# Substitutions in a minibinder against a Burkholderia immunity protein

A proline, the second of two in a row, offers its rigid, nonpolar ring from a loop beside a set of β-strands. Together, loop and strands form the site considered here on immunity protein 10 of a polymorphic toxin system from Burkholderia.

Target sequence: MDFRFFADVATYTVDDGIHVVGFADRDPPISYVILQRGVEDDEQDQALGHDTYYMEVCENGVAGYGGVESVSWRGEMLNIELAPDAAWAEGLGLVTIVVRATDGLEQVKQGLAAIFSGTPTRLRVD

Starting minibinder, 64 residues: RRRLPHGFYRYFYGGYIEVSEDGKTFYFISKNDKDKEVVIKADSYFEAMRIFLENYEEYKKLLQ

Co-folded model of the target and the binder:
């Protein structure tokens, strides 16, 4: 099962010790992806099992931890491939984001690197 | 009531969502005024989020 949308909004922030990368079709969104990962600054967060990334996808209404096989950003096309065994994804296998936003993309790409750092996810960002 | 640690609302709007113990009431709390909130009854987080986003212009006024 595949999901595809055009993102006119793309951002990266560090908020309350958390790396957050988001893509949305508009504000307020109908379609969005967010990716979050805790900055290593609190043993309590790590002890609670938040030592990997969190992904939330709408309009599909699925979210969970881990399960991203690959992230490939080539030109405007951002493809996020989800593992077949990621139960939280409920059969979603591929999310394609056509990134039409133009501001701050270098920071967004840095955010993706921070999100997936140290994980088995294959990351390729042009 | 407990605060959700992640999610779209915190990321895009800077506020927080808290949820009731039975999981059926969601409190969308203003970033700028913790006494201002929107209360949405829903069977799940994503249903609550959909209701919030579908009515965003009206709820934004309540959270100002």
């Amino acid at each position: 099962m595949d999901f595809r949308f055009f993102a006119d909004v793309a951002t990266y922030t560090v908020d309350d010790g958390i790396h957050v990368v988001g893509f949305a079709d508009r504000d307020p969104p109908i379609s969005y992806v967010i990716l979050q990962r805790g900055v290593e600054d609190d043993e309590q967060d790590q002890a609670l099992g938040h030592d990997t990334y969190y992904m939330e996808v709408c309009e599909n209404g699925v979210a969970g931890y881990g399960g991203v096989e690959s992230v490939s950003w080539r030109g405007e096309m951002l493809n996020i491939e989800l593992a077949p065994d990621a139960a939280w994804a409920e059969g979603l296998g591929l999310v394609t984001i056509v990134v039409r936003a133009t501001d701050g993309l270098e920071q967004v790409k840095q955010g993706l690197a921070a999100i997936f750092s140290g994980t088995p996810t294959r990351l390729r960002v042009d | 009531r407990r605060r959700l640690p992640h999610g779209f609302y915190r990321y895009f709007y800077g506020g927080y969502i808290e949820v009731s113990e039975d999981g059926k009431t969601f409190y969308f709390i203003s970033k700028n005024d913790k006494d201002k909130e929107v209360v949405i009854k829903a069977d799940s987080y994503f249903e609550a989020m959909r209701i919030f986003l579908e009515n965003y212009e009206e709820y934004k006024k309540l959270l100002q």

All structures and effects described here come from computation, not from laboratory measurement.

In the starting model, binder helix 1 lies across the target's strands and reaches that proline, P29. The binder loop before this helix meets target Q36, while helix 2 contacts both the proline loop and the strands around target E56. Each mutant is compared with the parent sequence, meaning the best design at that point.

## G7E and Y56K

Binder G7, in the loop, forms a backbone hydrogen bond with target Q36, and Y56 in helix 2 rests against target P28. Replacing them with glutamate and lysine is computed to be strongly unfavorable. The mutant cannot be placed reliably on the target. Crowding at position 7 and loss of the aromatic ring beside the proline are both plausible causes.

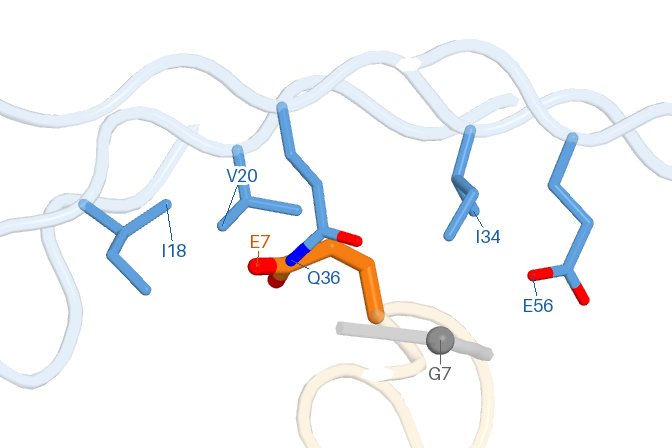
G7E, overlaid on the parent's pose, is shown near target I18, V20, I34, Q36 and E56, with the old residue gray, the new one orange and the target's residues blue. Throughout, dashed lines are the polar contacts of just the one model drawn; the description keeps to bonds found in a majority of the models.

## G7A and E57D

The same glycine becomes alanine, while binder E57, a helix 2 residue with no persistent target contact, becomes aspartate. The pair is computed to be unfavorable, and no dependable pose emerges. Even a methyl group may be awkward at position 7, but aspartate is also a poorer helix former than glutamate.

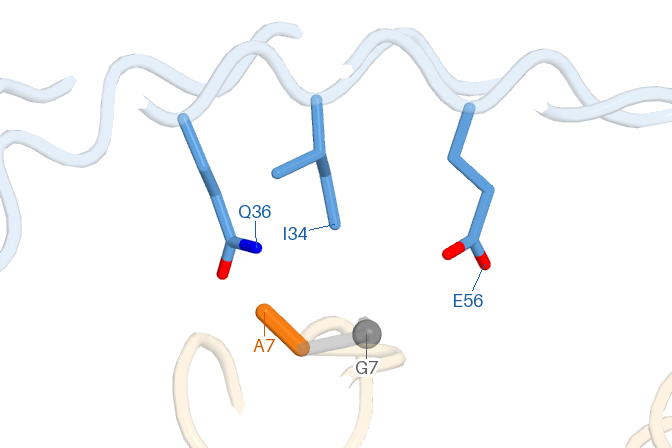
G7A is shown with target I34, Q36 and E56.

## R10S and F46K

In helix 1, R10 forms salt bridges with target D15 and D16. In helix 2, F46 covers target E56, C58, G61, V62 and A63. Serine and lysine at these positions give a strongly unfavorable computed result, with the binding geometry unresolved. The mutant removes a charge partner and brings a charge to a largely nonpolar patch, either of which could be costly.

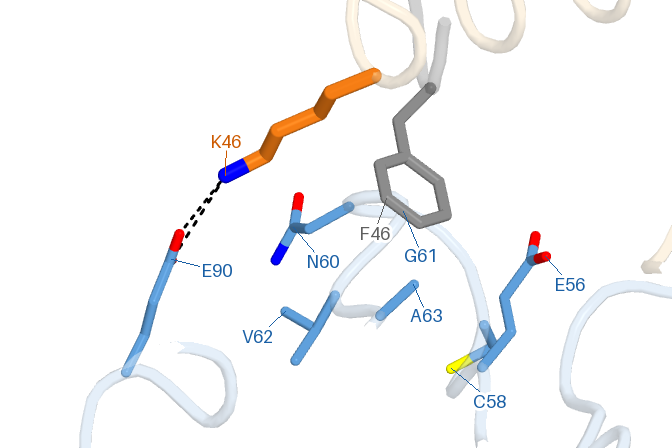
F46K is shown beside target E56, C58, G61, V62 and A63.

## F46M

The phenylalanine covering that patch now changes alone, to methionine. The substitution is computed to be roughly neutral, and the parent sequence is retained. M46 contacts target E56, G61, V62 and A63 but not C58, while binder F12 gains target I34. A flexible nonpolar chain can apparently stand in for the ring.

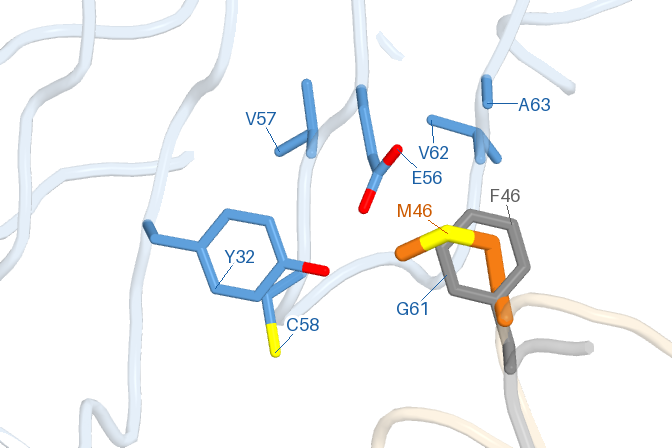
F46M is shown among target Y32, E56, C58, G61, V62 and A63.

## Y16R

Binder Y16, in strand 1, has no lasting contact with the target. Arginine here is computed to be unfavorable and leaves the pose uncertain. Interface contacts do not explain this result, although the tyrosine may support the binder's own fold.

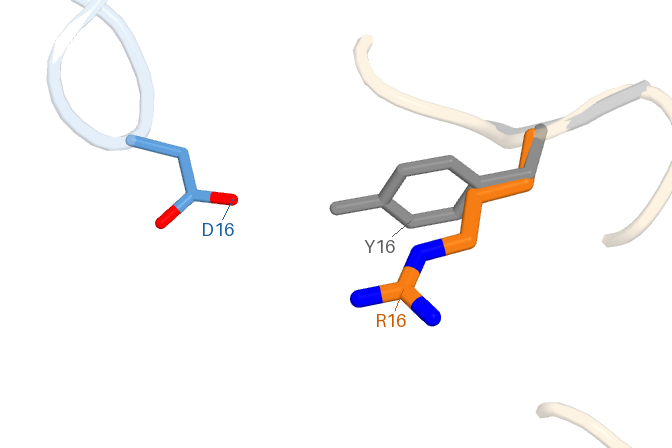
Y16R is shown with target D16.

## L53K

L53 in helix 2 lies against target P29. The computed effect of exchanging it for lysine is unfavorable. No trustworthy complex is available to inspect, but a charged side chain probably suits the neighborhood of the proline ring less well than leucine does.

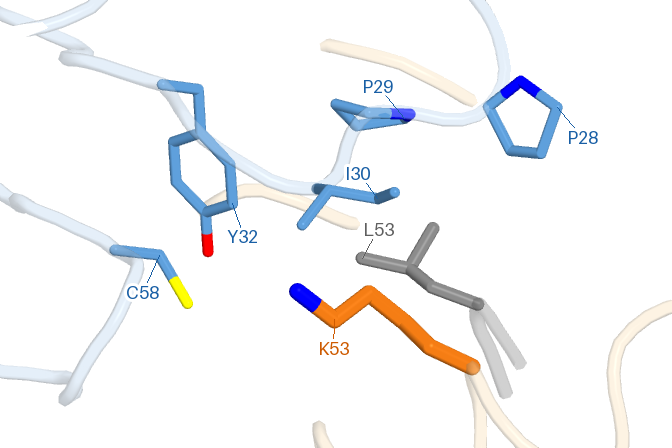
L53K is shown near target P28, P29, I30, Y32 and C58.

## H6Y and F46M

Binder H6, a loop residue touching target Q36, becomes tyrosine, and F46, over the patch around target V62, again becomes methionine. This combination is computed to be favorable and becomes the parent sequence.

Y6 lies against target Y54, and M46 keeps all the partners of the phenylalanine. Binder L53 gains target Y32. Binder Y11 gains target D15 but loses G22, I34 and a hydrogen bond to T11. Because F46M alone is neutral, the gain probably depends on H6Y, by itself or together with the methionine, perhaps through the pairing of two aromatic rings.

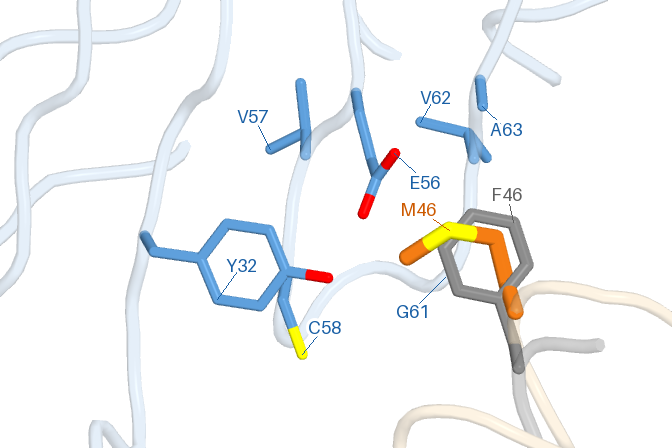
F46M is shown with target E56, V57, C58, G61, V62 and A63.

## F8L and Y11W

Both positions lie in helix 1, where F8 touches target P29, Y32 and I34, and Y11 now touches target D15, V20 and Q36. Leucine and tryptophan together are computed to be favorable, and both are carried forward.

L8 preserves the contacts of the phenylalanine. W11 spreads over target V9, V20, G22, F23, A24 and I34 and hydrogen-bonds to T11. Binder F12 gains target D27 and P29, while M46 loses target C58. The broad indole ring seems well suited to a surface left open by glycine and alanine, although neither substitution is tested alone.

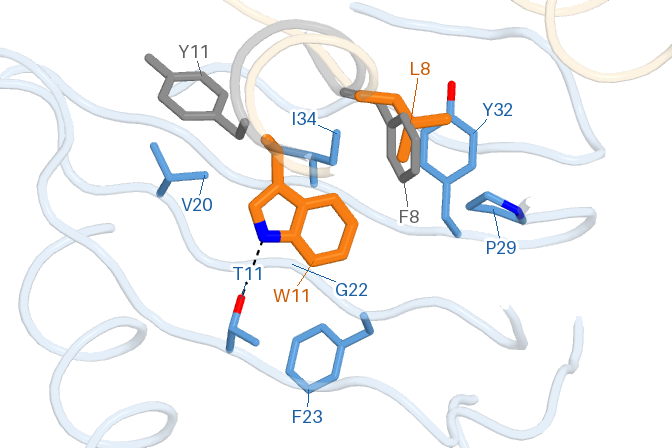
Y11W and F8L are shown against target T11, V20, G22, F23, P29, Y32 and I34.

## G7F and L8F

Phenylalanine replaces both G7, whose backbone bonds to target Q36, and L8, which meets target P29, Y32 and I34. The computed outcome is strongly unfavorable.

F7 touches target Y54 in place of the Q36 bond, whereas F8 keeps the leucine's partners. Binder Y6 and R10 gain target I18 and D16, respectively, but W11 loses target F23, and F12 loses target V9 and A24. Since earlier parent sequences accommodate F8, bulk at position 7 is the likelier cause, possibly by displacing helix 1.

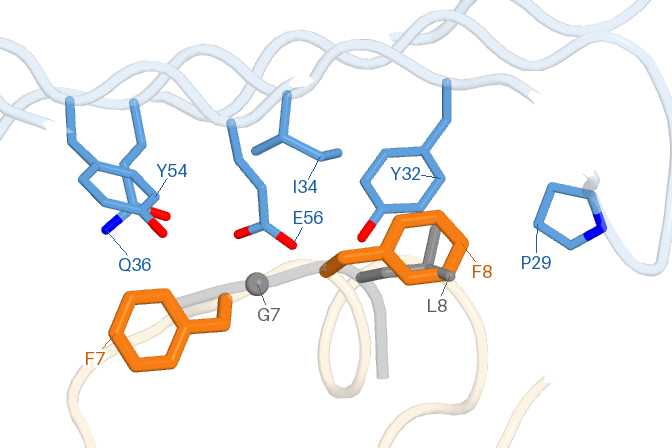
L8F and G7F are shown with target P29, Y32, I34, Q36, Y54 and E56.

## L8F and W11L

L8, beside target P29, Y32 and I34, again becomes phenylalanine, while W11, spanning the strands around target G22, becomes leucine. These changes are computed to be strongly unfavorable.

F8 keeps the same partners, but L11 reaches only target T11 and V20 and forms no hydrogen bond. Binder F12 trades target D27 and P29 for T11 and G22, and M46 regains target C58. Leucine appears too small to replace the indole, so F12 may be leaving the proline loop to fill the vacancy.

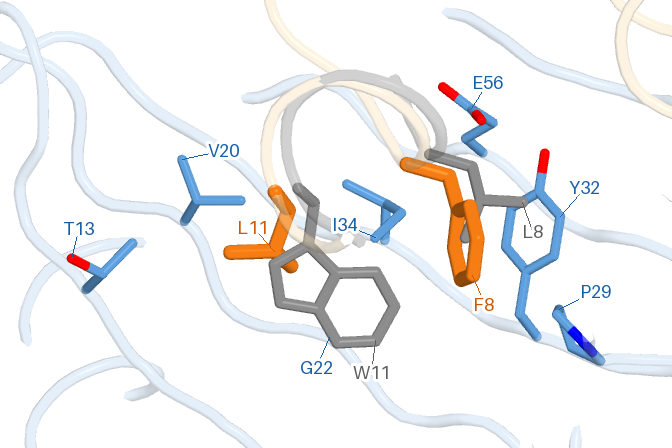
W11L and L8F are shown near target V20, G22, P29, Y32 and I34.

## P5S

Binder P5, in the loop, makes a backbone hydrogen bond to target Q36. Serine at this position is computed to be favorable and joins the parent sequence. The bond persists and no other contact changes, so the contacts do not account for the gain. Removing the proline ring may let the loop settle with less strain.

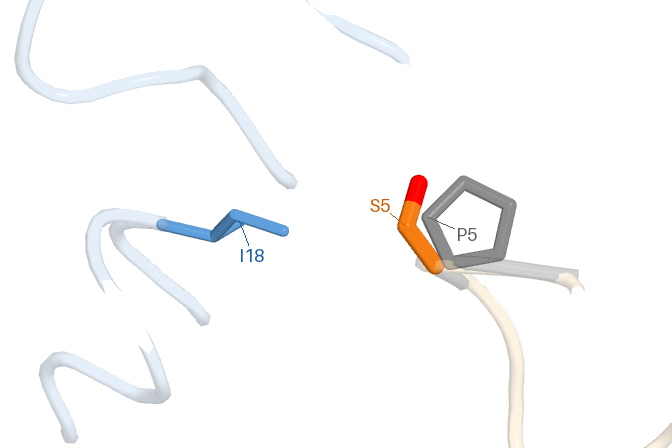
P5S is shown beside target I18.

## S5Y and G7K

Binder S5 and G7 both hold target Q36 through their backbones. Introducing tyrosine and lysine has a strongly unfavorable computed effect.

Y5 finds no stable partner, and K7 hydrogen-bonds to target Y54 instead of Q36. Binder Y6 leaves target Y54 for I18 and a backbone bond to Q36, while M46 exchanges target A63 for C58. The larger side chains appear to force the loop into a poorer arrangement.

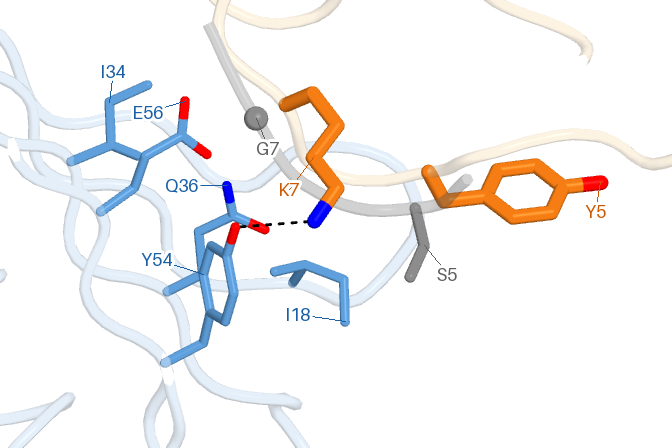
G7K and S5Y are shown with target I18, I34, Q36, Y54 and E56.

## Y45D and L53Y

In helix 2, Y45 leans on target E56 and hydrogen-bonds to it, while L53 now only grazes target P28, P29 and Y32. The mutant with aspartate and tyrosine is computed to be strongly unfavorable and has no well-defined pose. Repulsion between D45 and target E56 is a reasonable explanation, though Y53 could also crowd the proline loop.

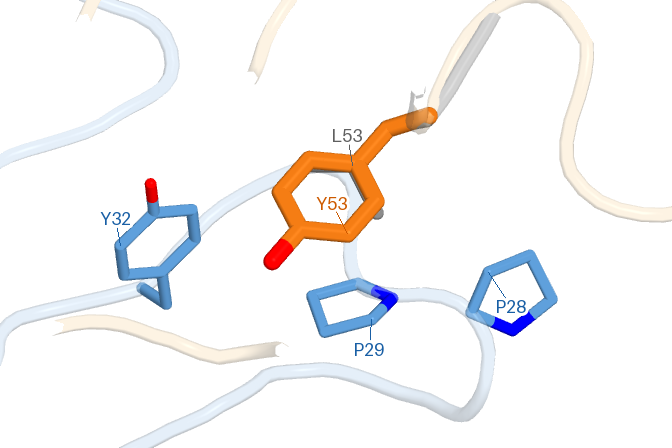
L53Y, overlaid on the parent's pose, is shown near target P28, P29 and Y32.

## L8E and Y45E

Glutamate replaces L8, which contacts target P29, Y32 and I34, and Y45, the partner of target E56. Computation finds the pair strongly unfavorable and yields no reliable placement. In the parent's pose, one carboxylate would face nonpolar groups and the other an acid, so both may contribute.

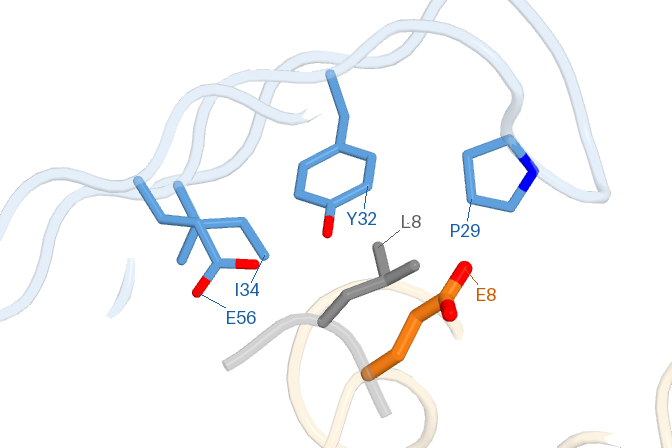
L8E is shown among target P29, Y32, I34 and E56.

## L8Y

The leucine that meets target P29, Y32 and I34 changes alone, to tyrosine. This substitution is computed to be unfavorable. Y8 keeps those partners and adds target A24, while target P29 loses contact with binder F12 and gains binder L53. The larger, more polar ring may compete with F12 for space, a reminder that an added contact need not improve a design.

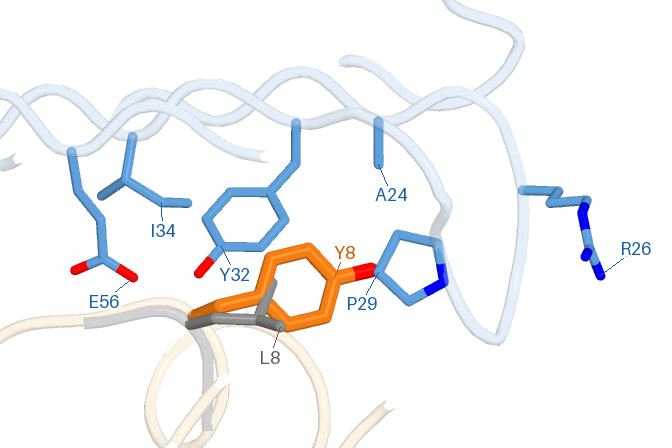
L8Y is shown with target A24, R26, P29, Y32, I34 and E56.

## L8I and Y56I

Isoleucine replaces binder L8, against target P29, Y32 and I34, and binder Y56, against target P28. The result is computed to be strongly unfavorable.

I8 no longer reaches target I34, and I56 still touches P28. Binder L53 gains target P29, but Y13 loses its hydrogen bond to target D27. A β-branched side chain may fit either helical position poorly, and the two effects cannot be separated.

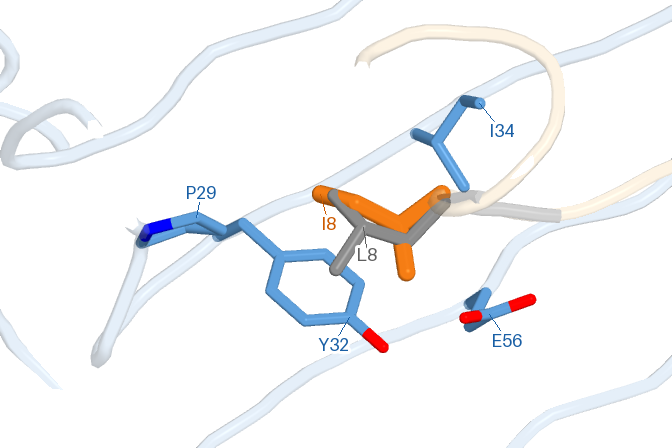
L8I is shown near target P29, Y32, I34 and E56.

## S5N and F12Y

S5, bonded through its backbone to target Q36, becomes asparagine. F12 in helix 1, which contacts target V9, A24, D27 and P29, becomes tyrosine. Together they are computed to be unfavorable.

N5 keeps the bond and adds target I18, and the backbone of binder L8 gains a bond to target E56. Y12 hydrogen-bonds to target D27 but gives up V9 and A24, while binder Y13 loses its own bond to D27. The new hydroxyl may simply take over a neighbor's hydrogen bond at the cost of nonpolar contact, though N5 could share responsibility.

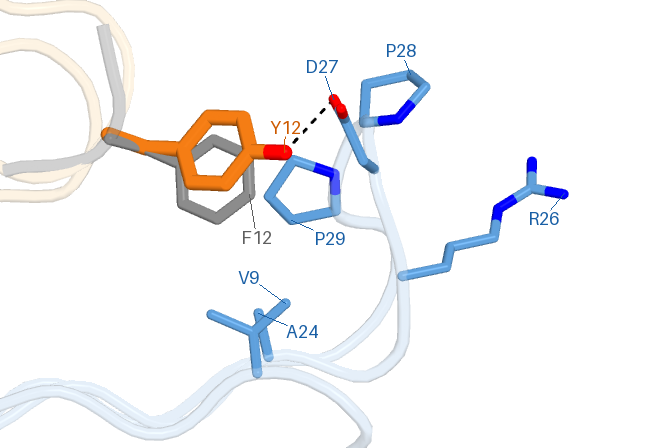
F12Y is shown with target V9, A24, R26, D27, P28 and P29.

## P5S, H6Y, F8L, Y11W and F46M together

The best design overall carries these five substitutions. It is computed to be far more favorable than the starting design, and its interface is predicted with confidence.

Final sequence: RRRLSYGLYRWFYGGYIEVSEDGKTFYFISKNDKDKEVVIKADSYMEAMRIFLENYEEYKKLLQ

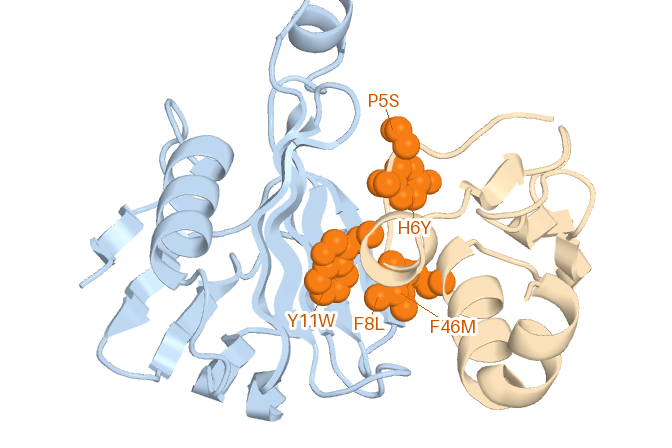
The whole final complex is shown with the target pale blue, the binder pale orange and the side chains that differ from the start as orange spheres.

## What the target wants from a binder

In the binder loop, the predictions favor serine at position 5 and glycine at 7, whose backbones bond to target Q36, with tyrosine at 6 against target Y54. In helix 1, they favor leucine at 8 against target P29, Y32 and I34, tryptophan at 11 across the strands around target G22, and phenylalanine at 12 between the strands and the proline loop. Binder R10 and Y13 add polar links to target D15 and D27, respectively.

In helix 2, the predictions favor tyrosine at 45 to hydrogen-bond with target E56, methionine or phenylalanine at 46 over the patch around target V62, and leucine at 53 and tyrosine at 56 near the prolines.

The predictions most directly disfavor tyrosine at binder position 8, arginine at 16 and lysine at 53. With less certainty, because the evidence comes from paired substitutions, they also argue against any side chain at 7, a small one at 11, acids at 8 or 45, and lysine at 46.